The starting design is an antibody Fv, with a heavy chain (HC) and a light chain (LC), modelled against an HTH HARE-type domain-containing protein from Phycisphaerales. All structures and outcomes here are computed, and none has been measured.

Target: MAKKRMMKKKTARSGKATMKSMSISDLQAELKVRQREVSKLQRRREKLYEQLAAVDSELASLGALSTSGSVLRRPKNEMNLVDSLAKMLSGKTMSVTEAAEQVQKEGYMTTASNFRTIVNQALIRETKVFKKVARGQYTAR

Starting design: VH: EVQLQESGPSLVKPSQTLSLTCSVTGVSVTDLLWNWIRKFPGNKFEYMGYIDVDGMTLYNPSLKSRISFTRDTSKNQFYLKLNSVTTEDTATYYCAIGLGEIWGAGTTVTVSS VL: DVVMTQSPVSLPVSLGDQASISCRSSQSLLLDYGDNWLHWFLQKPGQSPKLLIYKASERESGVPDRFSGSGSGTDFTFKISRVEAEDLGVYFCFQFLHSPTTFGGGTKLEIK

This is the structural model for those sequences.
Amino acid sequence: MAKKRMMKKKTARSGKATMKSMSISDLQAELKVRQREVSKLQRRREKLYEQLAAVDSELASLGALSTSGSVLRRPKNEMNLVDSLAKMLSGKTMSVTEAAEQVQKEGYMTTASNFRTIVNQALIRETKVFKKVARGQYTAR
Amino acid sequence: EVQLQESGPSLVKPSQTLSLTCSVTGVSVTDLLWNWIRKFPGNKFEYMGYIDVDGMTLYNPSLKSRISFTRDTSKNQFYLKLNSVTTEDTATYYCAIGLGEIWGAGTTVTVSS
Amino acid sequence: DVVMTQSPVSLPVSLGDQASISCRSSQSLLLDYGDNWLHWFLQKPGQSPKLLIYKASERESGVPDRFSGSGSGTDFTFKISRVEAEDLGVYFCFQFLHSPTTFGGGTKLEIK
């Protein structure tokens, strides 16, 4: 087996380094890079929310929100979380983790930082909509 | 029918590790989301974190470097370890299900030399 | 962290009175479509906390209908329509939308 690949360049190619020969210091460095990327995305997201709020304020000052704010402002989601999960889980079985990831991949948008917990609670508490088919596996009724 | 019981030392010395057990009856420890929550003197609650049905943990950032949760399916127990305690960790500790649908009775822990 | 502010800190009442408790959050607790992740519980002296209202307005099973909750976004209200002796204790709001979960400072409901 190759001794290690410490001299592997991590520059413009951006390809994922393999984990076969990475030292602990290499893993720590990669973690810091990922943490910086998360922070950058969080700041970009905050900026976009500020821009949206400014647009909403302009709409309100023109009276557009007074007639039917929800109609003139694009809803964040087409349906609520429970309905989104039920549609996604129709004929499928997923864990809480899979459901939380997949529902967002299918377009459910949220700023909640406790989203996994919220999905967990929906699947467990909404027993008229969801059922457990095996340990940790849920589907729509 | 679901019951939660916290247990562990009532007195811990500063710099030691606090270890608490939540014993669960009436439901499997792997079927629900489990929280640790503590109440300080003066009615101030602090959320410590959870372990979910998939075994994923989330900790309050204020505790992240000192805290860990585990569970034991065979004993149907959920555990808290809190390292390097100080007198500021003196509190009543609760385990709780989900959104707090059921709480244990609480166990009071004093950190004192 | 989301700051949860309850008022009043102490609420003296006579039995049979209506009680009203306010909870304000520093950030919106609305997930979507009226789904606010703000919850209320009661702790009586010497007892475990008991969940009363979840998602701002939904009564937990077994909770009497004299307890109610309302509000959206950042402003929430908890009401008891007719206070009974068994209702005395400290009421707390908490939010479960943003990590970490945070709690209000409590409102002590006590007899005048």

Numbering runs sequentially along each chain, not by an antibody scheme. Binder residues carry HC or LC, and all others belong to the target.

The Fv sits across a helix running through Arg116, Thr117, Gln121 and Arg125. Acidic HC side chains meet Arg116, Arg125 and nearby Lys132. The LC holds the loop around Asn114 and reaches the stretch from Asn77 to Leu81. Each variant is compared with the parent, the best design so far.

HC Val53, in CDR-H2, packs against Val96. What does HC V53Q do?

Result: a predicted gain, and this becomes the parent. HC Gln53 gives up Val96 and hydrogen-bonds to Asn120 and Tyr138. Its longer, amide-tipped side chain probably suits polar partners that valine cannot bond with.

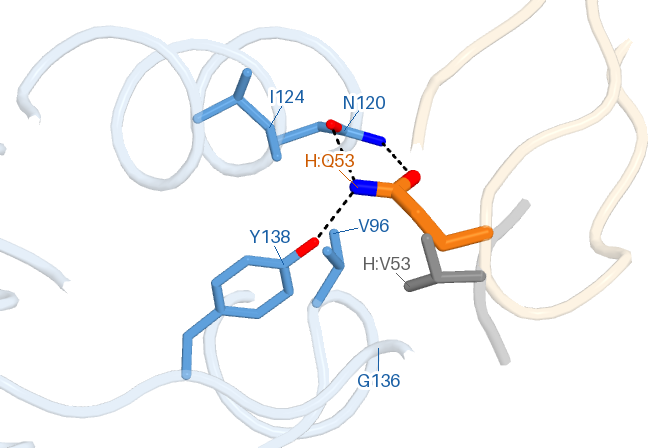
HC V53Q near Val96, Asn120 and Tyr138, with the old side chain gray, the new one orange and target residues blue. Here and below, any dashes link polar atoms that lie close in one sampled model; only those that persist from model to model count as bonds in the text.

HC Leu32, in CDR-H1, rests on Ile124. How does HC L32Q fare?

Result: the edit is predicted to be harmless, and the parent stays. Glutamine still packs on Ile124, so this contact apparently does not require a purely hydrophobic residue.

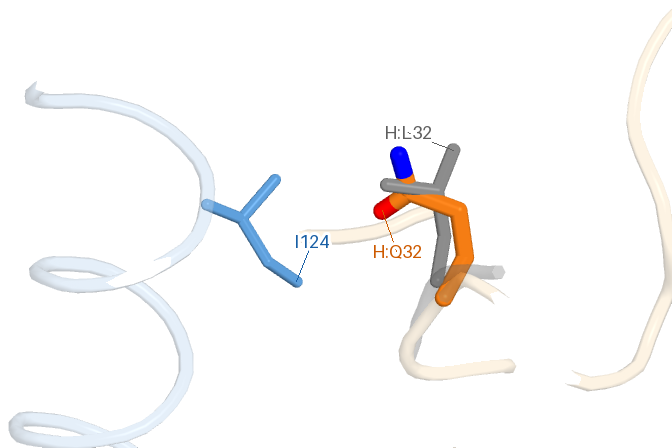
HC L32Q beside Ile124.

In CDR-H2, HC Tyr50 now only grazes Asn114, Arg116 and Thr117, while HC Asp52 forms a salt bridge with Arg116. What happens with HC Y50F/D52L?

Result: a large predicted loss, and the pair is dropped. No reliable pose emerges, so there are no new contacts to read. A hydroxyl and a charge disappear together, and this variant cannot separate their effects.

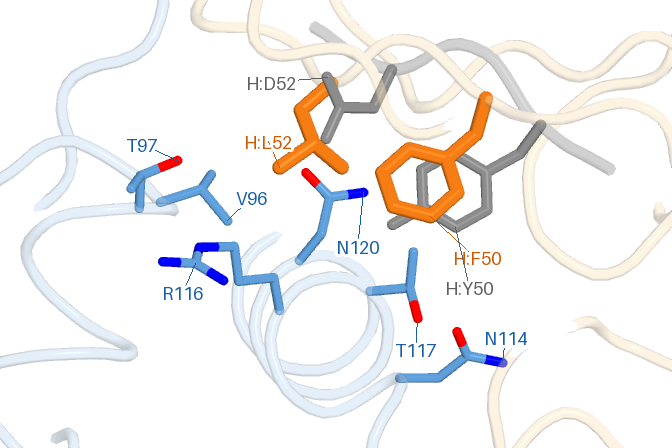
HC Y50F/D52L with Asn114, Arg116, Thr117 and Asn120.

What about HC D52L alone, replacing that same partner of Arg116?

Result: it is predicted to be very harmful and is discarded. Again the binding pose is uncertain. This edit suffices to do the damage, probably because leucine cannot balance the arginine's charge.

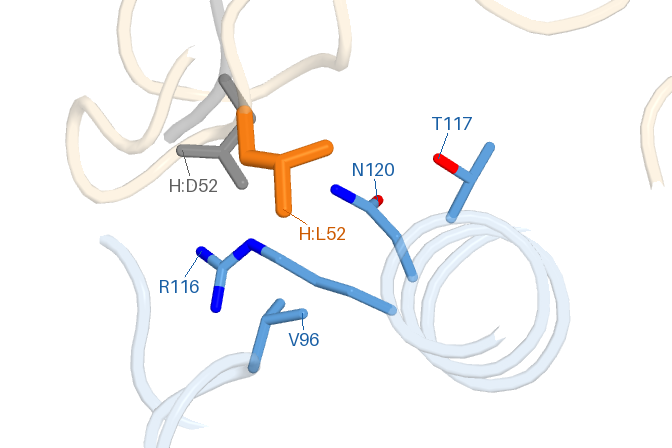
HC D52L, laid onto the parent's pose, near Arg116 and Asn120.

LC Gly34, in CDR-L1, has no lasting target contact, and LC Tyr54, in CDR-L2, lies against Arg125. How does LC G34V/Y54M compare?

Result: a large predicted loss leaves the parent in place. LC Met54 still touches Arg125 and LC Val34 makes no steady contact, but the pose moves, and HC Leu99 and HC Glu101 stop packing on Arg125. Valine may strain a loop that needs glycine, though either edit could be responsible.

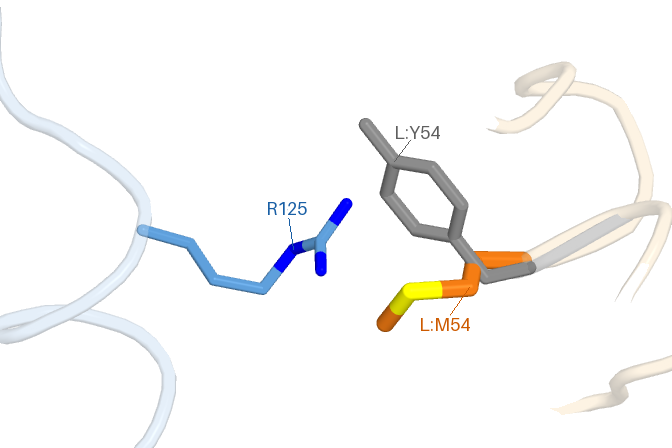
LC Y54M beside Arg125, with the parent laid onto the new pose.

LC Leu31, in CDR-L1, packs against Leu81. What comes of LC L31I?

Result: the swap is predicted to be harmful and is not kept. Isoleucine loses Leu81 and only brushes Tyr108, Thr110 and Ile118. The two side chains are the same size, so branching closer to the backbone is the likely problem.

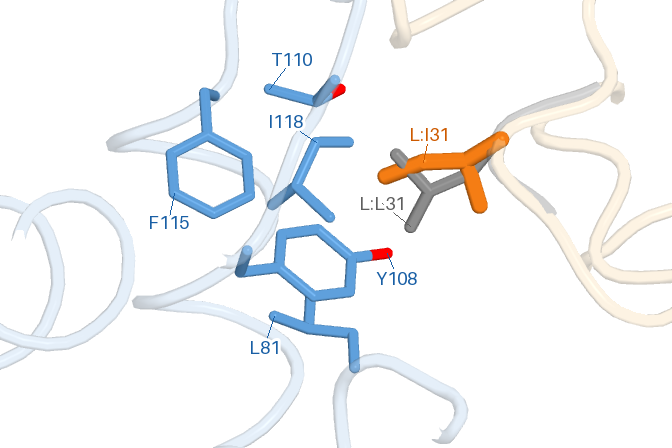
LC L31I among Leu81, Tyr108, Thr110 and Ile118.

LC Leu97, in CDR-L3, contacts Ala112 and Ile118 and makes a backbone hydrogen bond with Asn114. What is the effect of LC L97G?

Result: a large predicted loss, so leucine stays. Glycine scarcely meets the target, the backbone bond goes and the pose shifts. The side chain probably both fills a hydrophobic patch and steadies the loop.

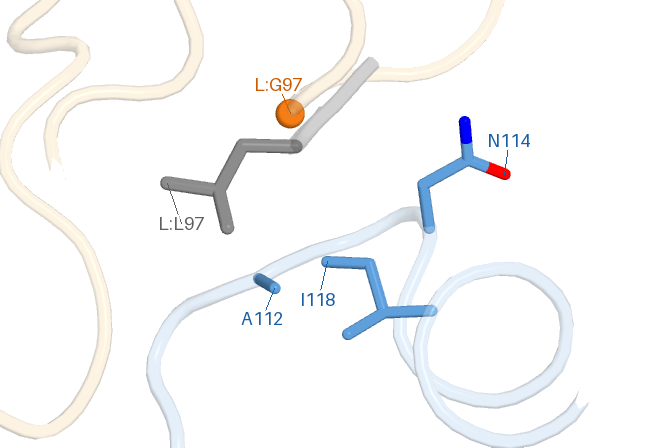
LC L97G near Ala112, Asn114 and Ile118.

HC Thr30, in CDR-H1, packs on and hydrogen-bonds to Arg135. LC Asp32, in CDR-L1, bonds to Asn77 and Tyr108 and packs on Asn80 and Tyr108. What does HC T30V with LC D32M bring?

Result: the pair is predicted to be very harmful and is set aside. HC Val30 keeps only the packing. LC Met32 turns to Tyr49 and Met109, holding Tyr108 through a backbone bond. Lost side-chain hydrogen bonds are a plausible cause, but the blame cannot be divided.

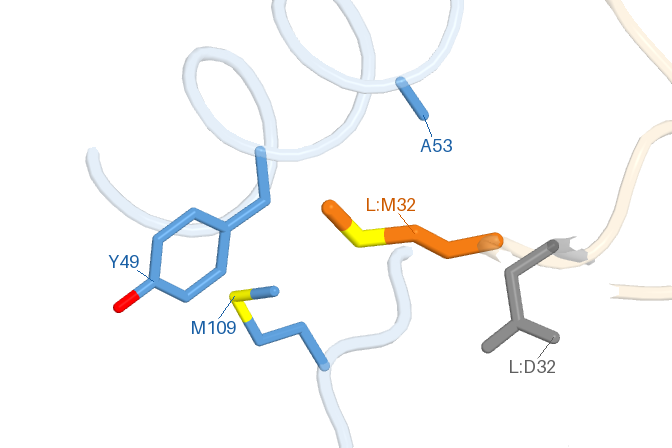
LC D32M with Tyr49, Ala53 and Met109.

HC Gln53 bonds to Asn120 and Tyr138, while HC Gly98, in CDR-H3, just skims Gln121. How does HC Q53W/G98L fare?

Result: a large predicted loss, and neither edit is kept. HC Trp53 packs on Val96 and Asn120 and bonds to Thr97, while HC Leu98 reaches Ile124. Both glutamine bonds vanish and the pose changes, perhaps to accommodate the combined bulk.

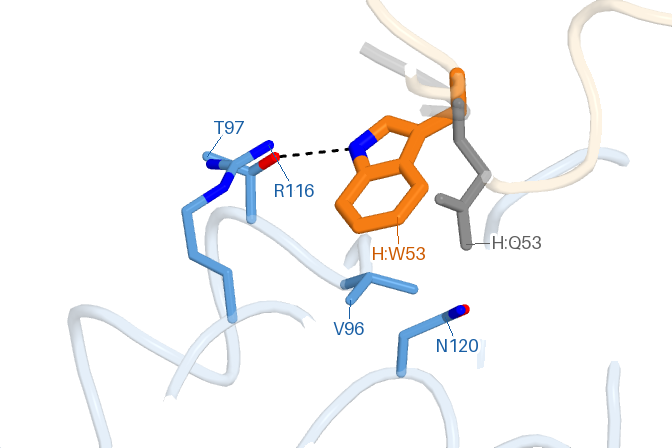
HC Q53W near Val96, Thr97, Arg116 and Asn120.

HC Leu33, in CDR-H1, sits on Thr117 and Asn120. What does HC L33F change?

Result: no clear predicted change, so the parent stands. The ring also reaches Gln121 and Ile124, but HC Asp54 loses its bonds to Thr97 and Arg116. The two effects may cancel.

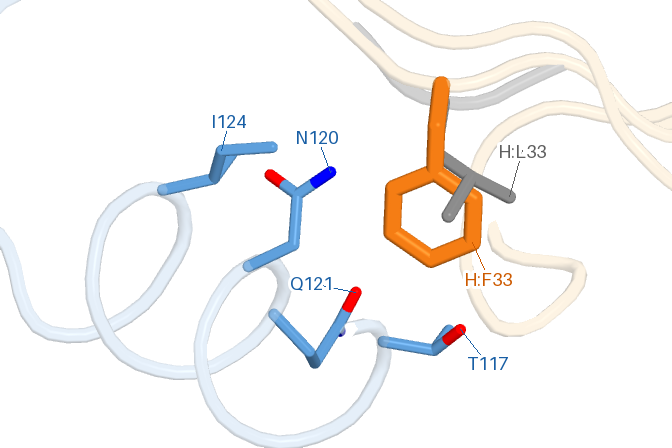
HC L33F with Thr117, Asn120, Gln121 and Ile124.

LC Phe96, in CDR-L3, packs on Thr117 and bonds to Asn114 through its backbone. What about LC F96M?

Result: the edit is predicted to be helpful and is carried forward. Methionine keeps the backbone bond but loses Thr117. LC Leu31 takes over Ile118 from LC Leu97, and LC Asp32 gains a bond to the Leu81 backbone. A flexible side chain may let the LC settle better, though its own contacts do not explain the gain.

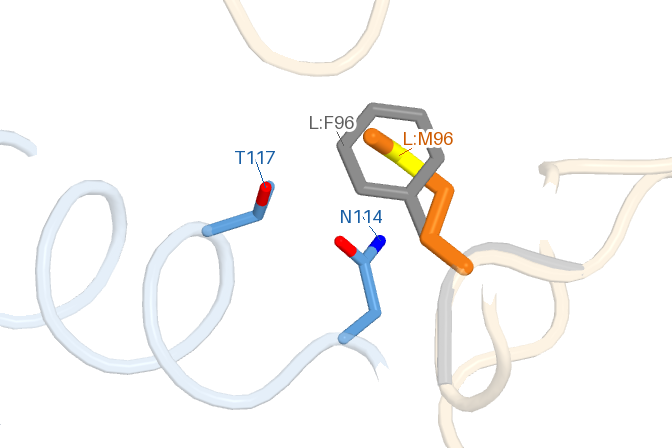
LC F96M beside Asn114 and Thr117.

HC Asp31, in CDR-H1, forms a salt bridge with Lys132, and HC Met56, in CDR-H2, packs on Arg116. What happens with HC D31K/M56Y?

Result: a predicted gain, and both edits join the parent. HC Lys31 only grazes Ile124, while HC Tyr56 packs on Arg116. The pose shifts: HC Tyr50 bonds to Thr117, and Lys132 meets HC Asp54 and the HC Thr30 backbone. Aromatic rings often pair well with arginine, but neither edit can be credited alone.

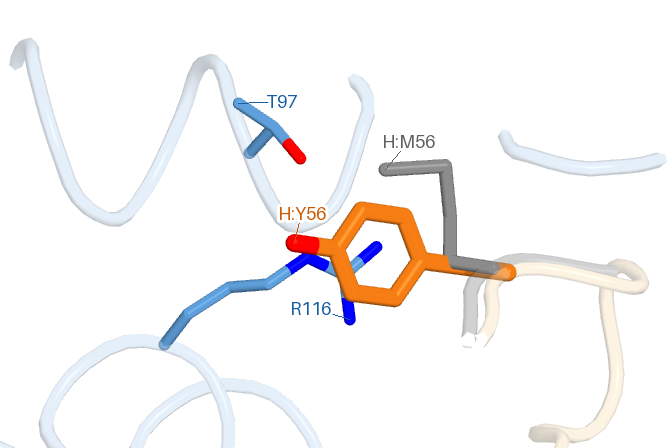
HC M56Y near Thr97 and Arg116.

HC Leu33 now lies only loosely against Thr117, Asn120, Gln121 and Ile124. How does HC L33M compare?

Result: it is predicted to be harmless and is not adopted. Methionine packs on Thr117 and Gln121. As with phenylalanine, extra contact here seems to buy little.

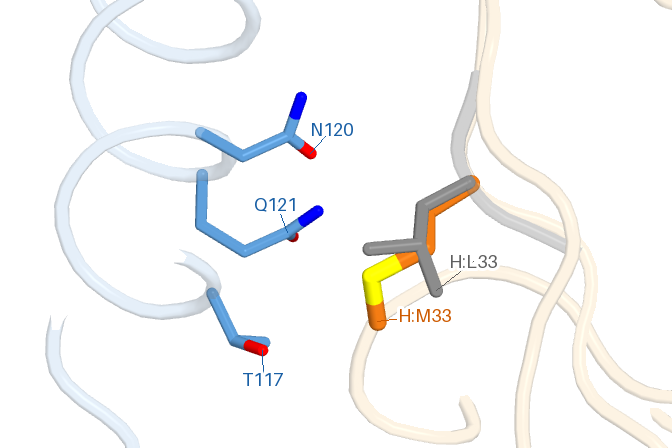
HC L33M with Thr117, Asn120 and Gln121.

HC Gly98 still makes only glancing contact with Gln121. What does HC G98Q do?

Result: the prediction hardly moves, and glycine stays. Glutamine packs on Gln121 without a hydrogen bond, suggesting there is room here but little reward.

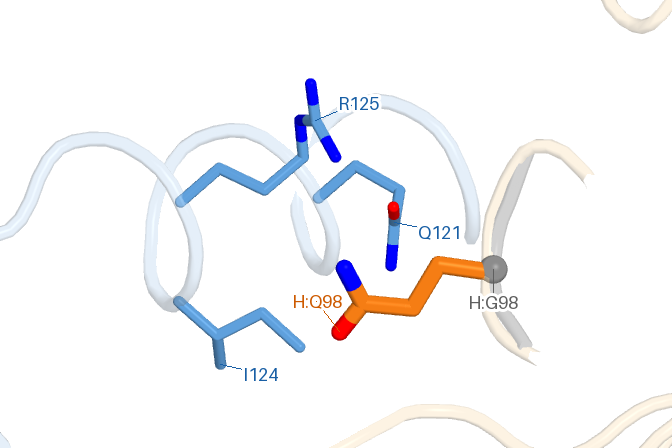
HC G98Q near Gln121, Ile124 and Arg125.

LC Leu97 now packs on Ala112 and Ile118, with backbone bonds to Ser113 and Asn114. What comes of LC L97I?

Result: a predicted tie, so the parent is unchanged. Isoleucine preserves all these contacts. Given the glycine outcome, hydrophobic bulk seems to matter more here than exact branching.

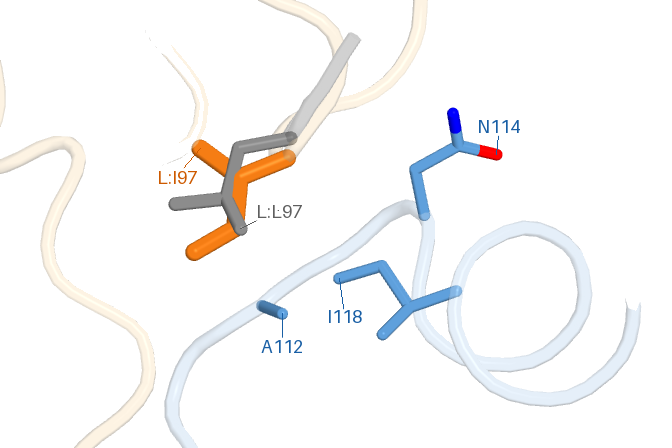
LC L97I near Ala112, Asn114 and Ile118.

HC Asp52 pairs with Arg116 and bonds to Asn120, while HC Tyr56 lies against Arg116. How does HC D52Q/Y56E fare?

Result: a large predicted loss, and the pair is dropped. HC Gln52 bonds to Thr97 and Arg116, and HC Glu56 bonds to Thr97 and takes over the salt bridge. The pose shifts, and HC Tyr50 loses Thr117. As with HC D52L, the charge's location may matter, though losing the ring could also contribute.

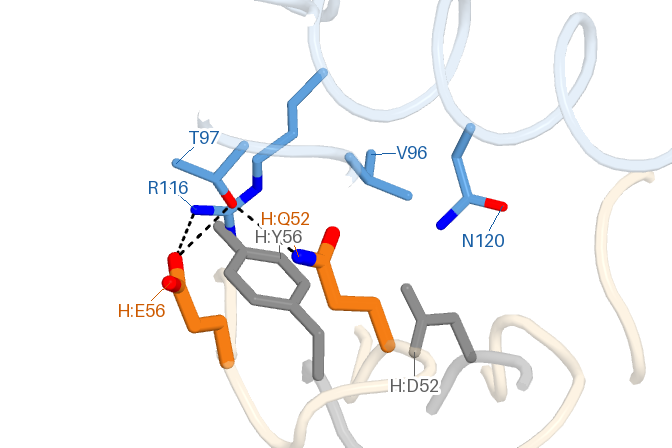
HC D52Q/Y56E with Val96, Thr97, Arg116 and Asn120.

The best design carries HC D31K/V53Q/M56Y and LC F96M. It is a large predicted gain over the start, with a confidently modelled interface.

Final design: VH: EVQLQESGPSLVKPSQTLSLTCSVTGVSVTKLLWNWIRKFPGNKFEYMGYIDQDGYTLYNPSLKSRISFTRDTSKNQFYLKLNSVTTEDTATYYCAIGLGEIWGAGTTVTVSS VL: DVVMTQSPVSLPVSLGDQASISCRSSQSLLLDYGDNWLHWFLQKPGQSPKLLIYKASERESGVPDRFSGSGSGTDFTFKISRVEAEDLGVYFCFQMLHSPTTFGGGTKLEIK

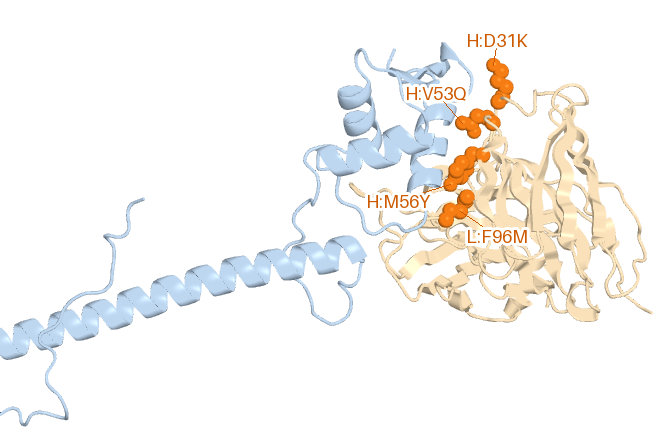
The final complex, with the target pale blue, the binder pale orange and side chains changed from the start as orange spheres.

The predictions favor a polar CDR-H2, with aspartate at HC 52 facing Arg116 and glutamine at HC 53 bonding to Asn120 and Tyr138. On the LC, they favor leucine at 31 against Leu81, methionine over phenylalanine at 96, and leucine or isoleucine at 97 against Ala112 and Ile118. Lysine at HC 31 and tyrosine at HC 56 are supported only as a pair.

The modelled interface also rests on HC Asp54 at Lys132, HC Glu101 at Arg125, LC Tyr33 along Asn77 to Asn80, and LC Trp37 on Ile118 and Gln121, though none was varied. HC 32, 33 and 98 accept the single edits tried without benefit.

The predictions argue against removing the charge at HC 52, putting isoleucine at LC 31 or shrinking LC 97 to glycine. They also disfavor the paired edits that replace the hydrogen-bonding side chains at HC 30 and LC 32, enlarge HC 53 and HC 98, or swap out LC Gly34 and LC Tyr54. More contact alone is no guarantee of a predicted gain.